Edits to a minibinder against a bacterial GRAM domain-containing protein

Target sequence: MKHEMLPDEKVIDTWTILYETPKGGKYNGKLTVTSKRLLYDAKFDVSSKGLIEEALFIKWGSEDFVVIPKDRIKEVEVAKSFFSKKVVLTLDNGSKHTFNYGMLNIDPVANAIMKK

Starting design, an 89-residue minibinder: DDEELFDVFKMGLIRLFVEIDEVYELAKKSDNSEKKLEILEKLAKLVYKFYNVVEKSNDDNIEELEKNFKKLYKEVKEQIEELKEKIKN

Co-folded model of the target and the binder:
């Protein structure tokens, strides 16, 4: 966790998960869900391990850190296909934020987002 | 460091899941869809199996794991792109 906690804020869990922005950008990174917020740390820099760059040569946008307060979330939708398990958040301004876990179990992520 | 490298492996494999799903949806609408879907299902199983290996691994075999990851990632990406070309044409 690289972001300072708010008063009475507790970390619930952290996942490595793909984030799809409202504008269609895609990030690889870590989602930390707390009692009050979603904190997304978009990790794109693999240059310290040059050999890995060839395997992950696609650049994943420019944002380092995304904060979504839970009280801005109007709707939480779980969408499941066989190869893609994801949660779609609709915020009070209408923007849609998607966390896509591939074939992995999205339910713990969705539950943490809905938990206080 | 090694924790970041494990994260890179997981990120890459989750990316492959998402790409396989995207091509799967396109393939359902294409000619000879059954064969393409079968290939995509086999790729997803390989990626899932390797993800489980990464989850159970520690620093002891990280160099071997990196080698296997690069091989898997390259092969899966090549087959995904080949299928995209078949659907496009």
């Amino acid at each position: 966790m690289k972001h300072e906690m708010l008063p009475d804020e507790k970390v619930i869990d952290t996942w490595t998960i793909l984030y799809e922005t409202p504008k269609g950008g895609k990030y690889n990174g870590k989602l930390t869900v707390t009692s009050k917020r979603l904190l997304y740390d978009a990790k794109f820099d693999v240059s310290s391990k040059g050999l890995i760059e060839e395997a992950l040569f696609i650049k994943w946008g420019s944002e380092d850190f995304v904060v979504i307060p839970k009280d801005r979330i109007k709707e939480v939708e779980v969408a499941k296909s066989f190869f893609s398990k994801k949660v779609v958040l609709t915020l009070d301004n209408g923007s849609k934020h998607t966390f896509n876990y591939g074939m992995l179990n999205i339910d713990p992520v969705a539950n943490a987002i809905m938990k206080k | 460091d090694d924790e970041e490298l494990f994260d890179v492996f997981k990120m890459g494999l989750i990316r492959l899941f998402v790409e396989i799903d995207e091509v799967y949806e396109l393939a359902k609408k294409s000619d000879n869809s059954e064969k393409k879907l079968e290939i995509l299902e086999k790729l997803a199983k390989l990626v899932y199996k390797f993800y489980n290996v990464v989850e159970k691994s520690n620093d002891d075999n990280i160099e071997e794991l990196e080698k296997n990851f690069k091989k898997l990632y390259k092969e899966v990406k090549e087959q995904i792109e080949e299928l995209k070309e078949k659907i496009k044409n």

All structures and changes in binding described here were predicted, and none was measured.

The first step examined binder edits Gly12 to Met and Tyr51 to Trp, and predicted binding worsened greatly. In the starting design, Gly12 on helix 1 grazed target Leu56, and Tyr51 on helix 2 rested against target Leu104. Both edits added bulk and may have crowded the interface, but the variant had no reliable bound model. The starting design remained the working design.

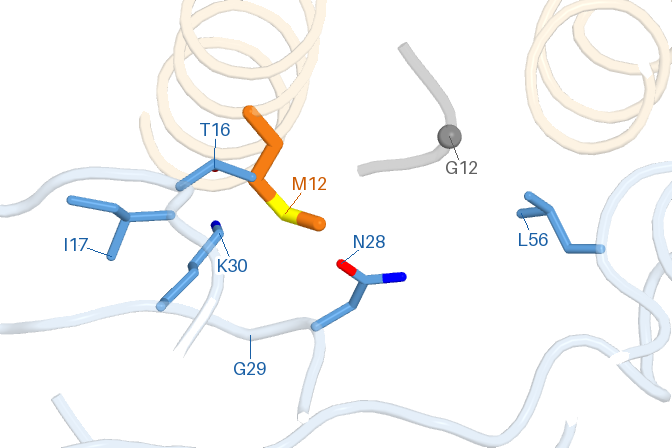
Gly12 to Met, overlaid on the earlier pose near target Thr16, Asn28 and Leu56, with the old side chain gray, the new one orange and target residues blue. In every panel, a dashed line is a polar contact in that particular model; the text goes by what most predictions agree on, which may be fewer bonds.

When introduced into the working design, Val8 to Ile and Gln79 to Met severely impaired predicted binding. Val8 on helix 1 had nestled against target Val46, Ile52 and Leu56, whereas Gln79 on helix 3 had no lasting target contact. This hinted at little spare room around position 8, although the variant could not be placed with confidence. Both edits were dropped.

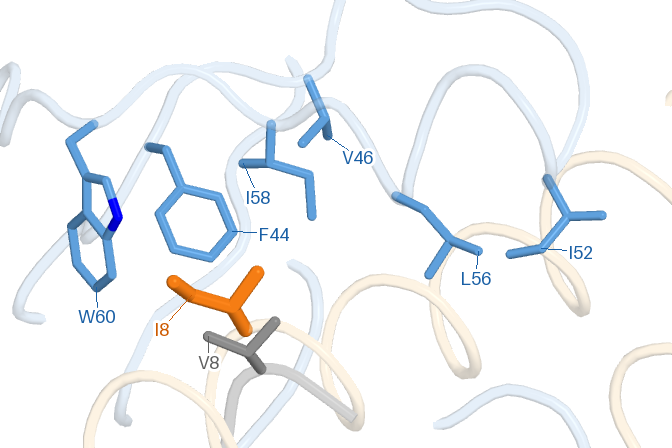
Val8 to Ile with target Val46, Ile52 and Leu56.

With Arg15 to Thr and Glu66 to Phe, the design became a much weaker binder in the prediction. Arg15 on helix 1 had lain against target Ile58, and Glu66 on helix 3 had only brushed target Leu51. Threonine lacks arginine's reach and favors helices less, which may have mattered, but no dependable complex emerged. Neither edit was kept.

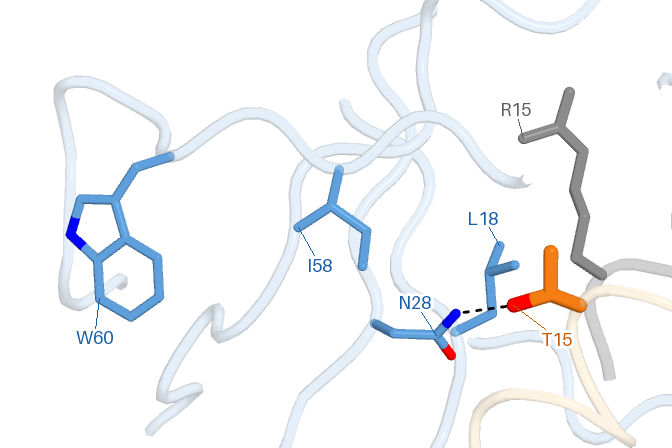
Arg15 to Thr with target Leu18, Asn28, Ile58 and Trp60.

Ile20 to Val and Glu22 to Asp, both on helix 1, sharply reduced computed binding. Ile20 had contacted target Phe83, and Glu22 had formed a salt bridge with target Lys26. Each edit preserved the chemistry but removed a carbon, possibly leaving a partner out of reach. The bound arrangement was uncertain, and the pair was discarded.

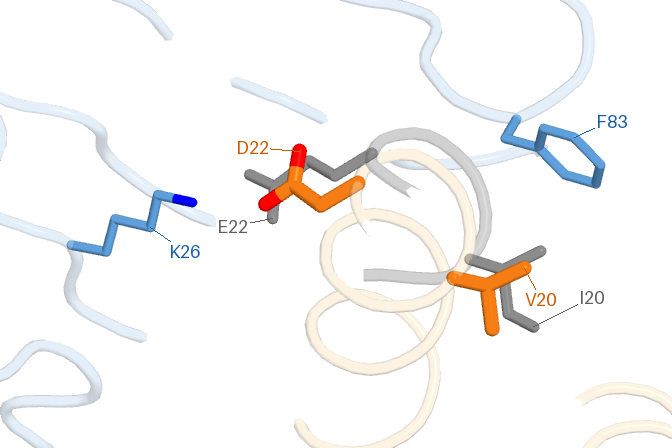
Glu22 to Asp and Ile20 to Val with target Lys26 and Phe83.

The variant carrying Phe17 to Trp and Ala44 to Gly was predicted to bind far less tightly than the working design. Phe17 on helix 1 had covered target Gly102, Met103 and Leu104, and Ala44 on helix 2 had touched target Phe83. With no trustworthy model of the new complex, the contacts did not explain the loss. The working design stayed unchanged.

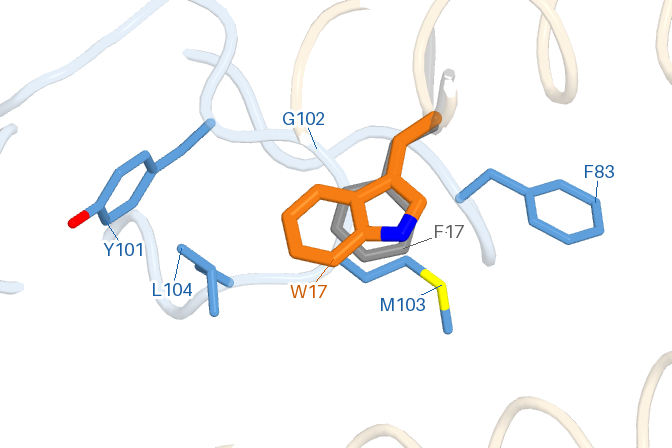
Phe17 to Trp with target Gly102, Met103 and Leu104.

The next step tested Asp21 to Thr and Glu41 to Trp, and modelled binding fell steeply. Asp21 on helix 1 had hydrogen-bonded to target Ser81 while lying against target Phe83 and Ser84. Glu41 on helix 2 had also met that phenylalanine. Threonine's shorter, neutral side chain may have missed the hydrogen bond, but the new contacts could not be established. Both edits were set aside.

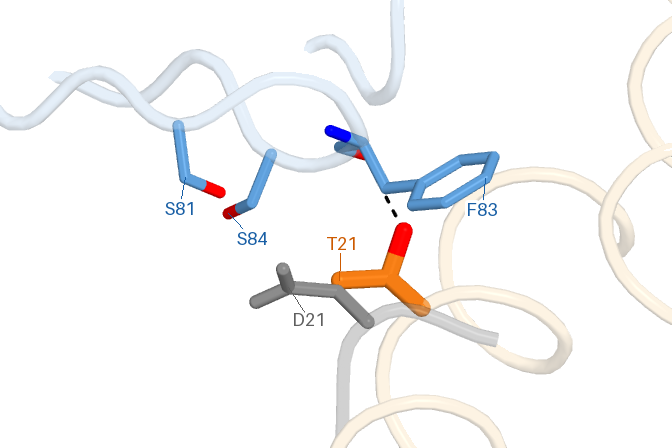
Asp21 to Thr with target Ser81, Phe83 and Ser84.

Introducing Val18 to Arg and Phe69 to Tyr greatly impaired predicted binding. Val18 on helix 1 had sat against target Asn100, and Phe69 on helix 3 had lightly touched target Leu56. A long, charged side chain or an added hydroxyl can be costly to bury, though no credible complex was available to show this. The edits were not retained.

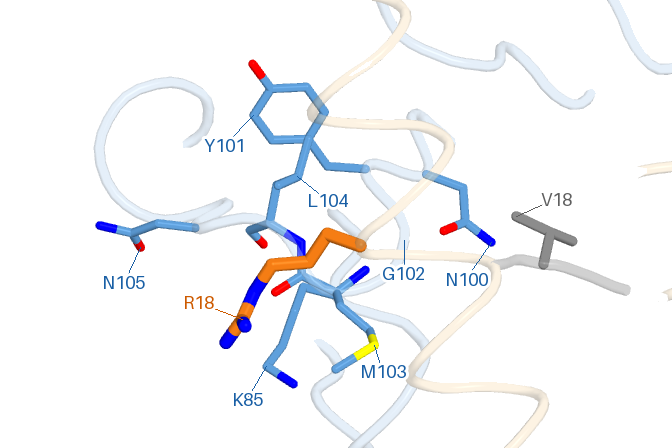
Val18 to Arg, overlaid on the earlier pose near target Lys85, Asn100 and Tyr101.

Once Phe9 to Lys and Tyr51 to His were introduced, the design was expected to be a far weaker binder. Phe9 on helix 1 had no persistent target contact, though it may have supported the binder's fold. Histidine, smaller and more polar than tyrosine, may have covered target Leu104 less well. The variant's placement was unresolved, and it was abandoned.

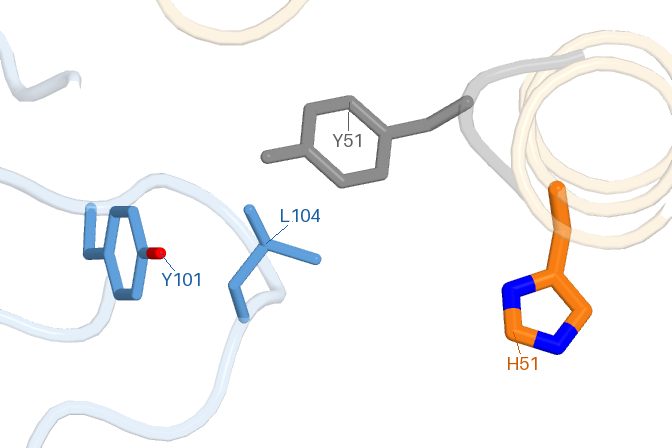
Tyr51 to His, overlaid on the earlier pose near target Tyr101 and Leu104.

Together, Ile20 to Leu and Leu37 to Lys boosted predicted binding. Leu20 kept the contact with target Phe83, while position 37 on helix 2 made no regular target contact before or after. Elsewhere, binder Leu40 gained a contact with target Phe83 and binder Glu41 with target Phe82, while binder Lys70 lost target Leu51. The binder may have settled more closely around the two phenylalanines, but neither edit could be credited alone. This variant became the working design.

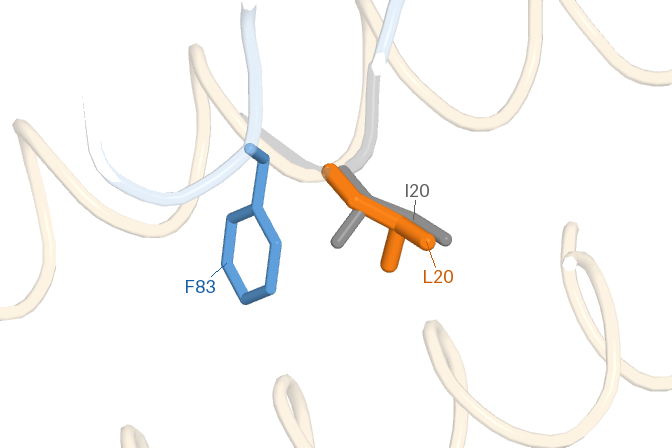
Ile20 to Leu with target Phe83.

The Ile14 to Met and Tyr51 to Ile variant bound much less tightly than the new working design in the calculation. Ile14 on helix 1 had contacted target Thr16, Tyr101 and Leu104, the last shared with binder Tyr51. No convincing complex was obtained, and neither edit was adopted. Tryptophan, histidine and isoleucine had now all accompanied large predicted losses at position 51, suggesting a preference for tyrosine, though none was tested alone.

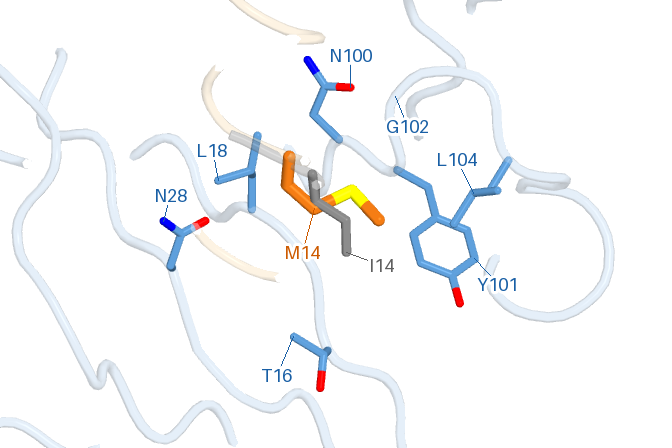
Ile14 to Met with target Thr16, Tyr101 and Leu104.

The following step combined Met11 to His with Leu20 to Phe, and predicted binding worsened greatly. Met11 on helix 1 had stretched across target Thr16, Asn28, Gly29 and Phe44, and Leu20 had adjoined target Phe83. Rigid rings may have fitted these sites less well than the nonaromatic, nonpolar side chains they replaced, but the bound structure was too uncertain to tell. Both edits were dropped.

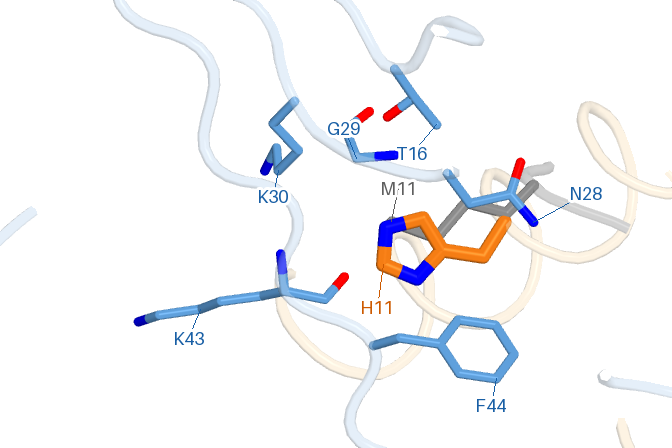
Met11 to His, overlaid on the earlier pose near target Thr16, Asn28, Gly29 and Phe44.

When introduced alone, Phe17 to Trp greatly improved predicted binding. Tryptophan met the same target residues as phenylalanine, Gly102, Met103 and Leu104, while binder Ile14 lost contact with target Thr16 and Leu104. The broader ring probably covered this nonpolar stretch more fully, helped by the lack of a side chain on the target's glycine. The earlier loss involving this edit had occurred alongside Gly44 and before Leu20 and Lys37 were present, so its effect appeared to depend on context. Trp17 joined the working design.

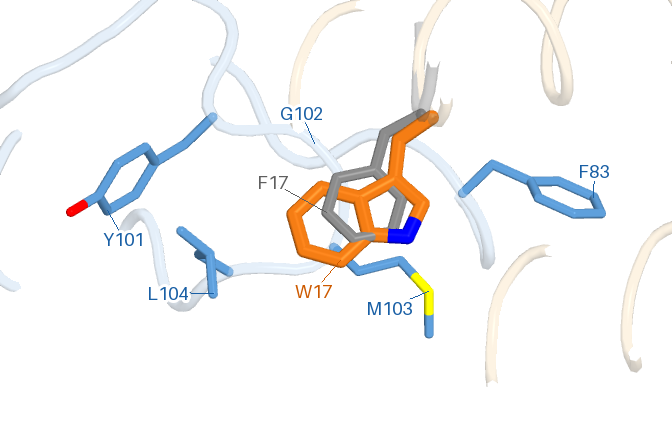
Phe17 to Trp with target Tyr101, Gly102, Met103 and Leu104.

With Met11 to Leu and Ala44 to Gly, the design became a tighter binder in the prediction. At this stage Met11 had contacted target Thr16 and Asn28. Leu11 kept these and added target Ile17, Phe44 and Val46, and binder Asp7 also reached target Thr16. Gly44 only skimmed target Phe83, which alanine had contacted more firmly, and target Met103. Better nonpolar packing by the branched leucine was a plausible cause, although it was not isolated. Both edits were carried forward, so Trp17 and Gly44 could evidently coexist in this background.

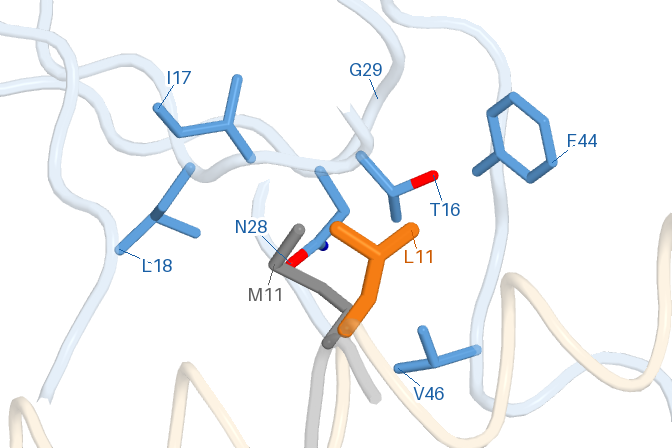
Met11 to Leu with target Thr16, Ile17, Asn28, Phe44 and Val46.

On its own, Val8 to Tyr sharply reduced modelled binding. Val8 had rested on target Val46, and the tyrosine variant had no reliable position on the target. Together with the earlier isoleucine result, this suggested a site with room for only a small side chain. Valine was retained.

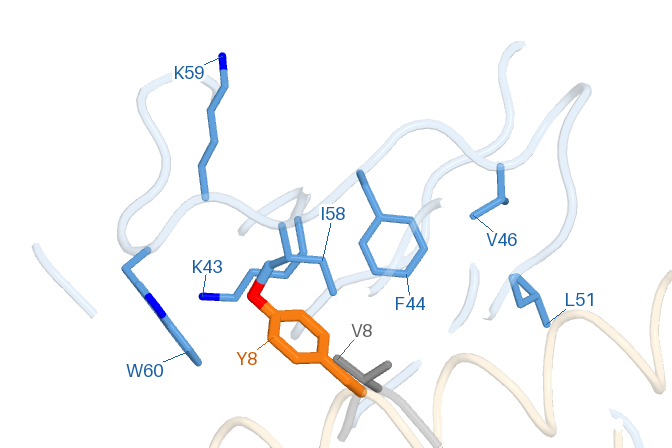
Val8 to Tyr with target Phe44, Val46 and Leu51.

The variant with Arg15 to Trp and Asp21 to Ser was predicted to bind far less tightly than the working design. Arg15 had by then lain against target Leu56, and Asp21 still hydrogen-bonded to target Ser81. Serine, like threonine before it, may have been a poor substitute for the carboxylate, and tryptophan lacked arginine's flexibility and charge. No dependable model separated these possibilities, and the pair was discarded.

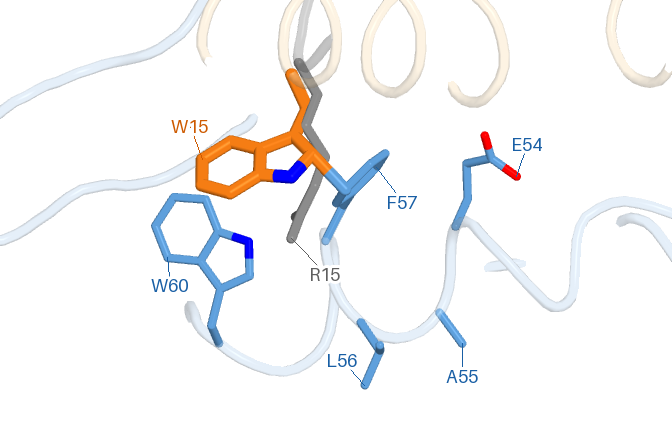
Arg15 to Trp with target Glu54, Leu56 and Trp60.

The next step examined Leu72 to Phe, and predicted binding held about level. Neither side chain at this helix 3 position made sustained contact with the target, which probably explained the small effect. The working design kept leucine.

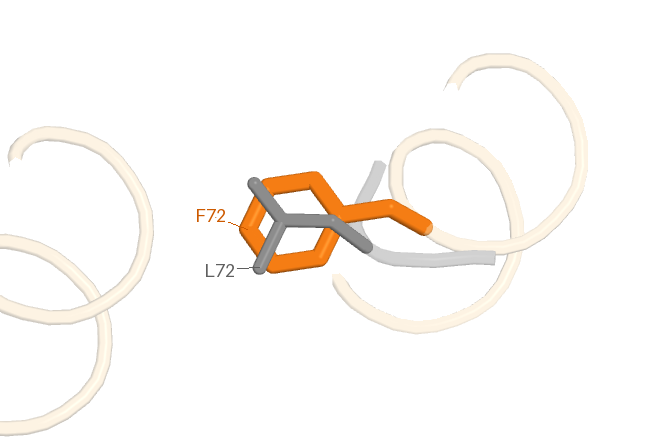
Leu72 to Phe, with no target residue near enough to be drawn.

Introducing Glu19 to Val and Tyr24 to Ile, both on helix 1, severely impaired computed binding. Glu19 had sat near the like-charged target Glu54, and Tyr24 had leaned on target Phe83. Any relief of repulsion may have been outweighed by losing the aromatic contact or by placing two beta-branched residues in the helix. The new complex was too uncertain to decide, and neither edit was kept.

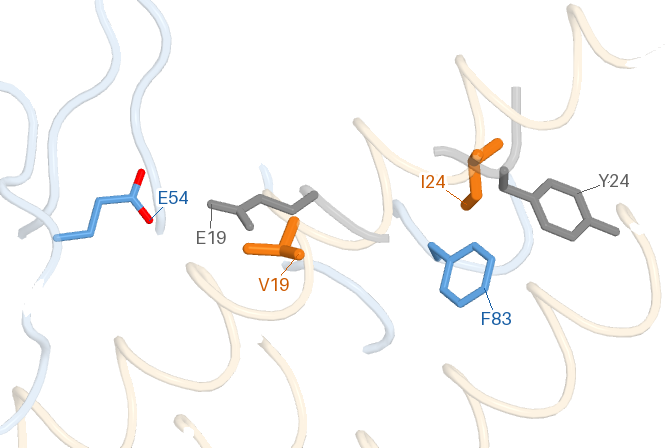
Tyr24 to Ile and Glu19 to Val, overlaid on the earlier pose near target Glu54 and Phe83.

The best design overall carried Met11 to Leu, Phe17 to Trp, Ile20 to Leu, Leu37 to Lys and Ala44 to Gly. Its interface was modelled with confidence, and it was predicted to bind far better than the starting design.

Final sequence: DDEELFDVFKLGLIRLWVELDEVYELAKKSDNSEKKKEILEKLGKLVYKFYNVVEKSNDDNIEELEKNFKKLYKEVKEQIEELKEKIKN

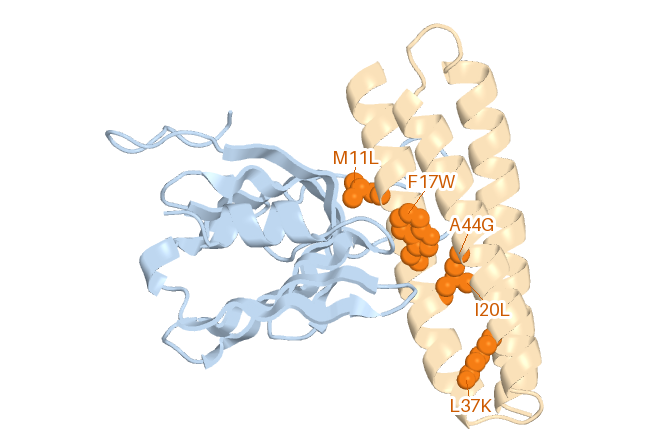
The final complex, with the target pale blue, the binder pale orange and side chains differing from the start as orange spheres.

The predictions favored a binder whose first helix laid closely fitted nonpolar side chains along the target. These were a broad aromatic at position 17 over target Gly102 to Leu104, leucine at 11 between target Thr16 and Phe44, a small valine at 8 against target Val46, and leucine at 20 beside target Phe83. Only the preferences for Trp17 over phenylalanine and Val8 over tyrosine rested on single edits. Binder Ile14 against target Tyr101, Tyr24 against target Phe83, and Tyr48 and Tyr51 against target Leu104 extended this surface. Polar anchors came from binder Asp21, hydrogen-bonded to target Ser81, and from the salt bridges of binder Asp7 and Glu22 with target Lys30 and Lys26.

The predictions argued against added bulk at binder position 8 and, more tentatively, against histidine at 11, valine or phenylalanine at 20, shortening Glu22, and replacing Arg15, Asp21, Tyr24 or Tyr51. These latter cautions came from paired edits, which, as Trp17 showed, could conceal a favorable change.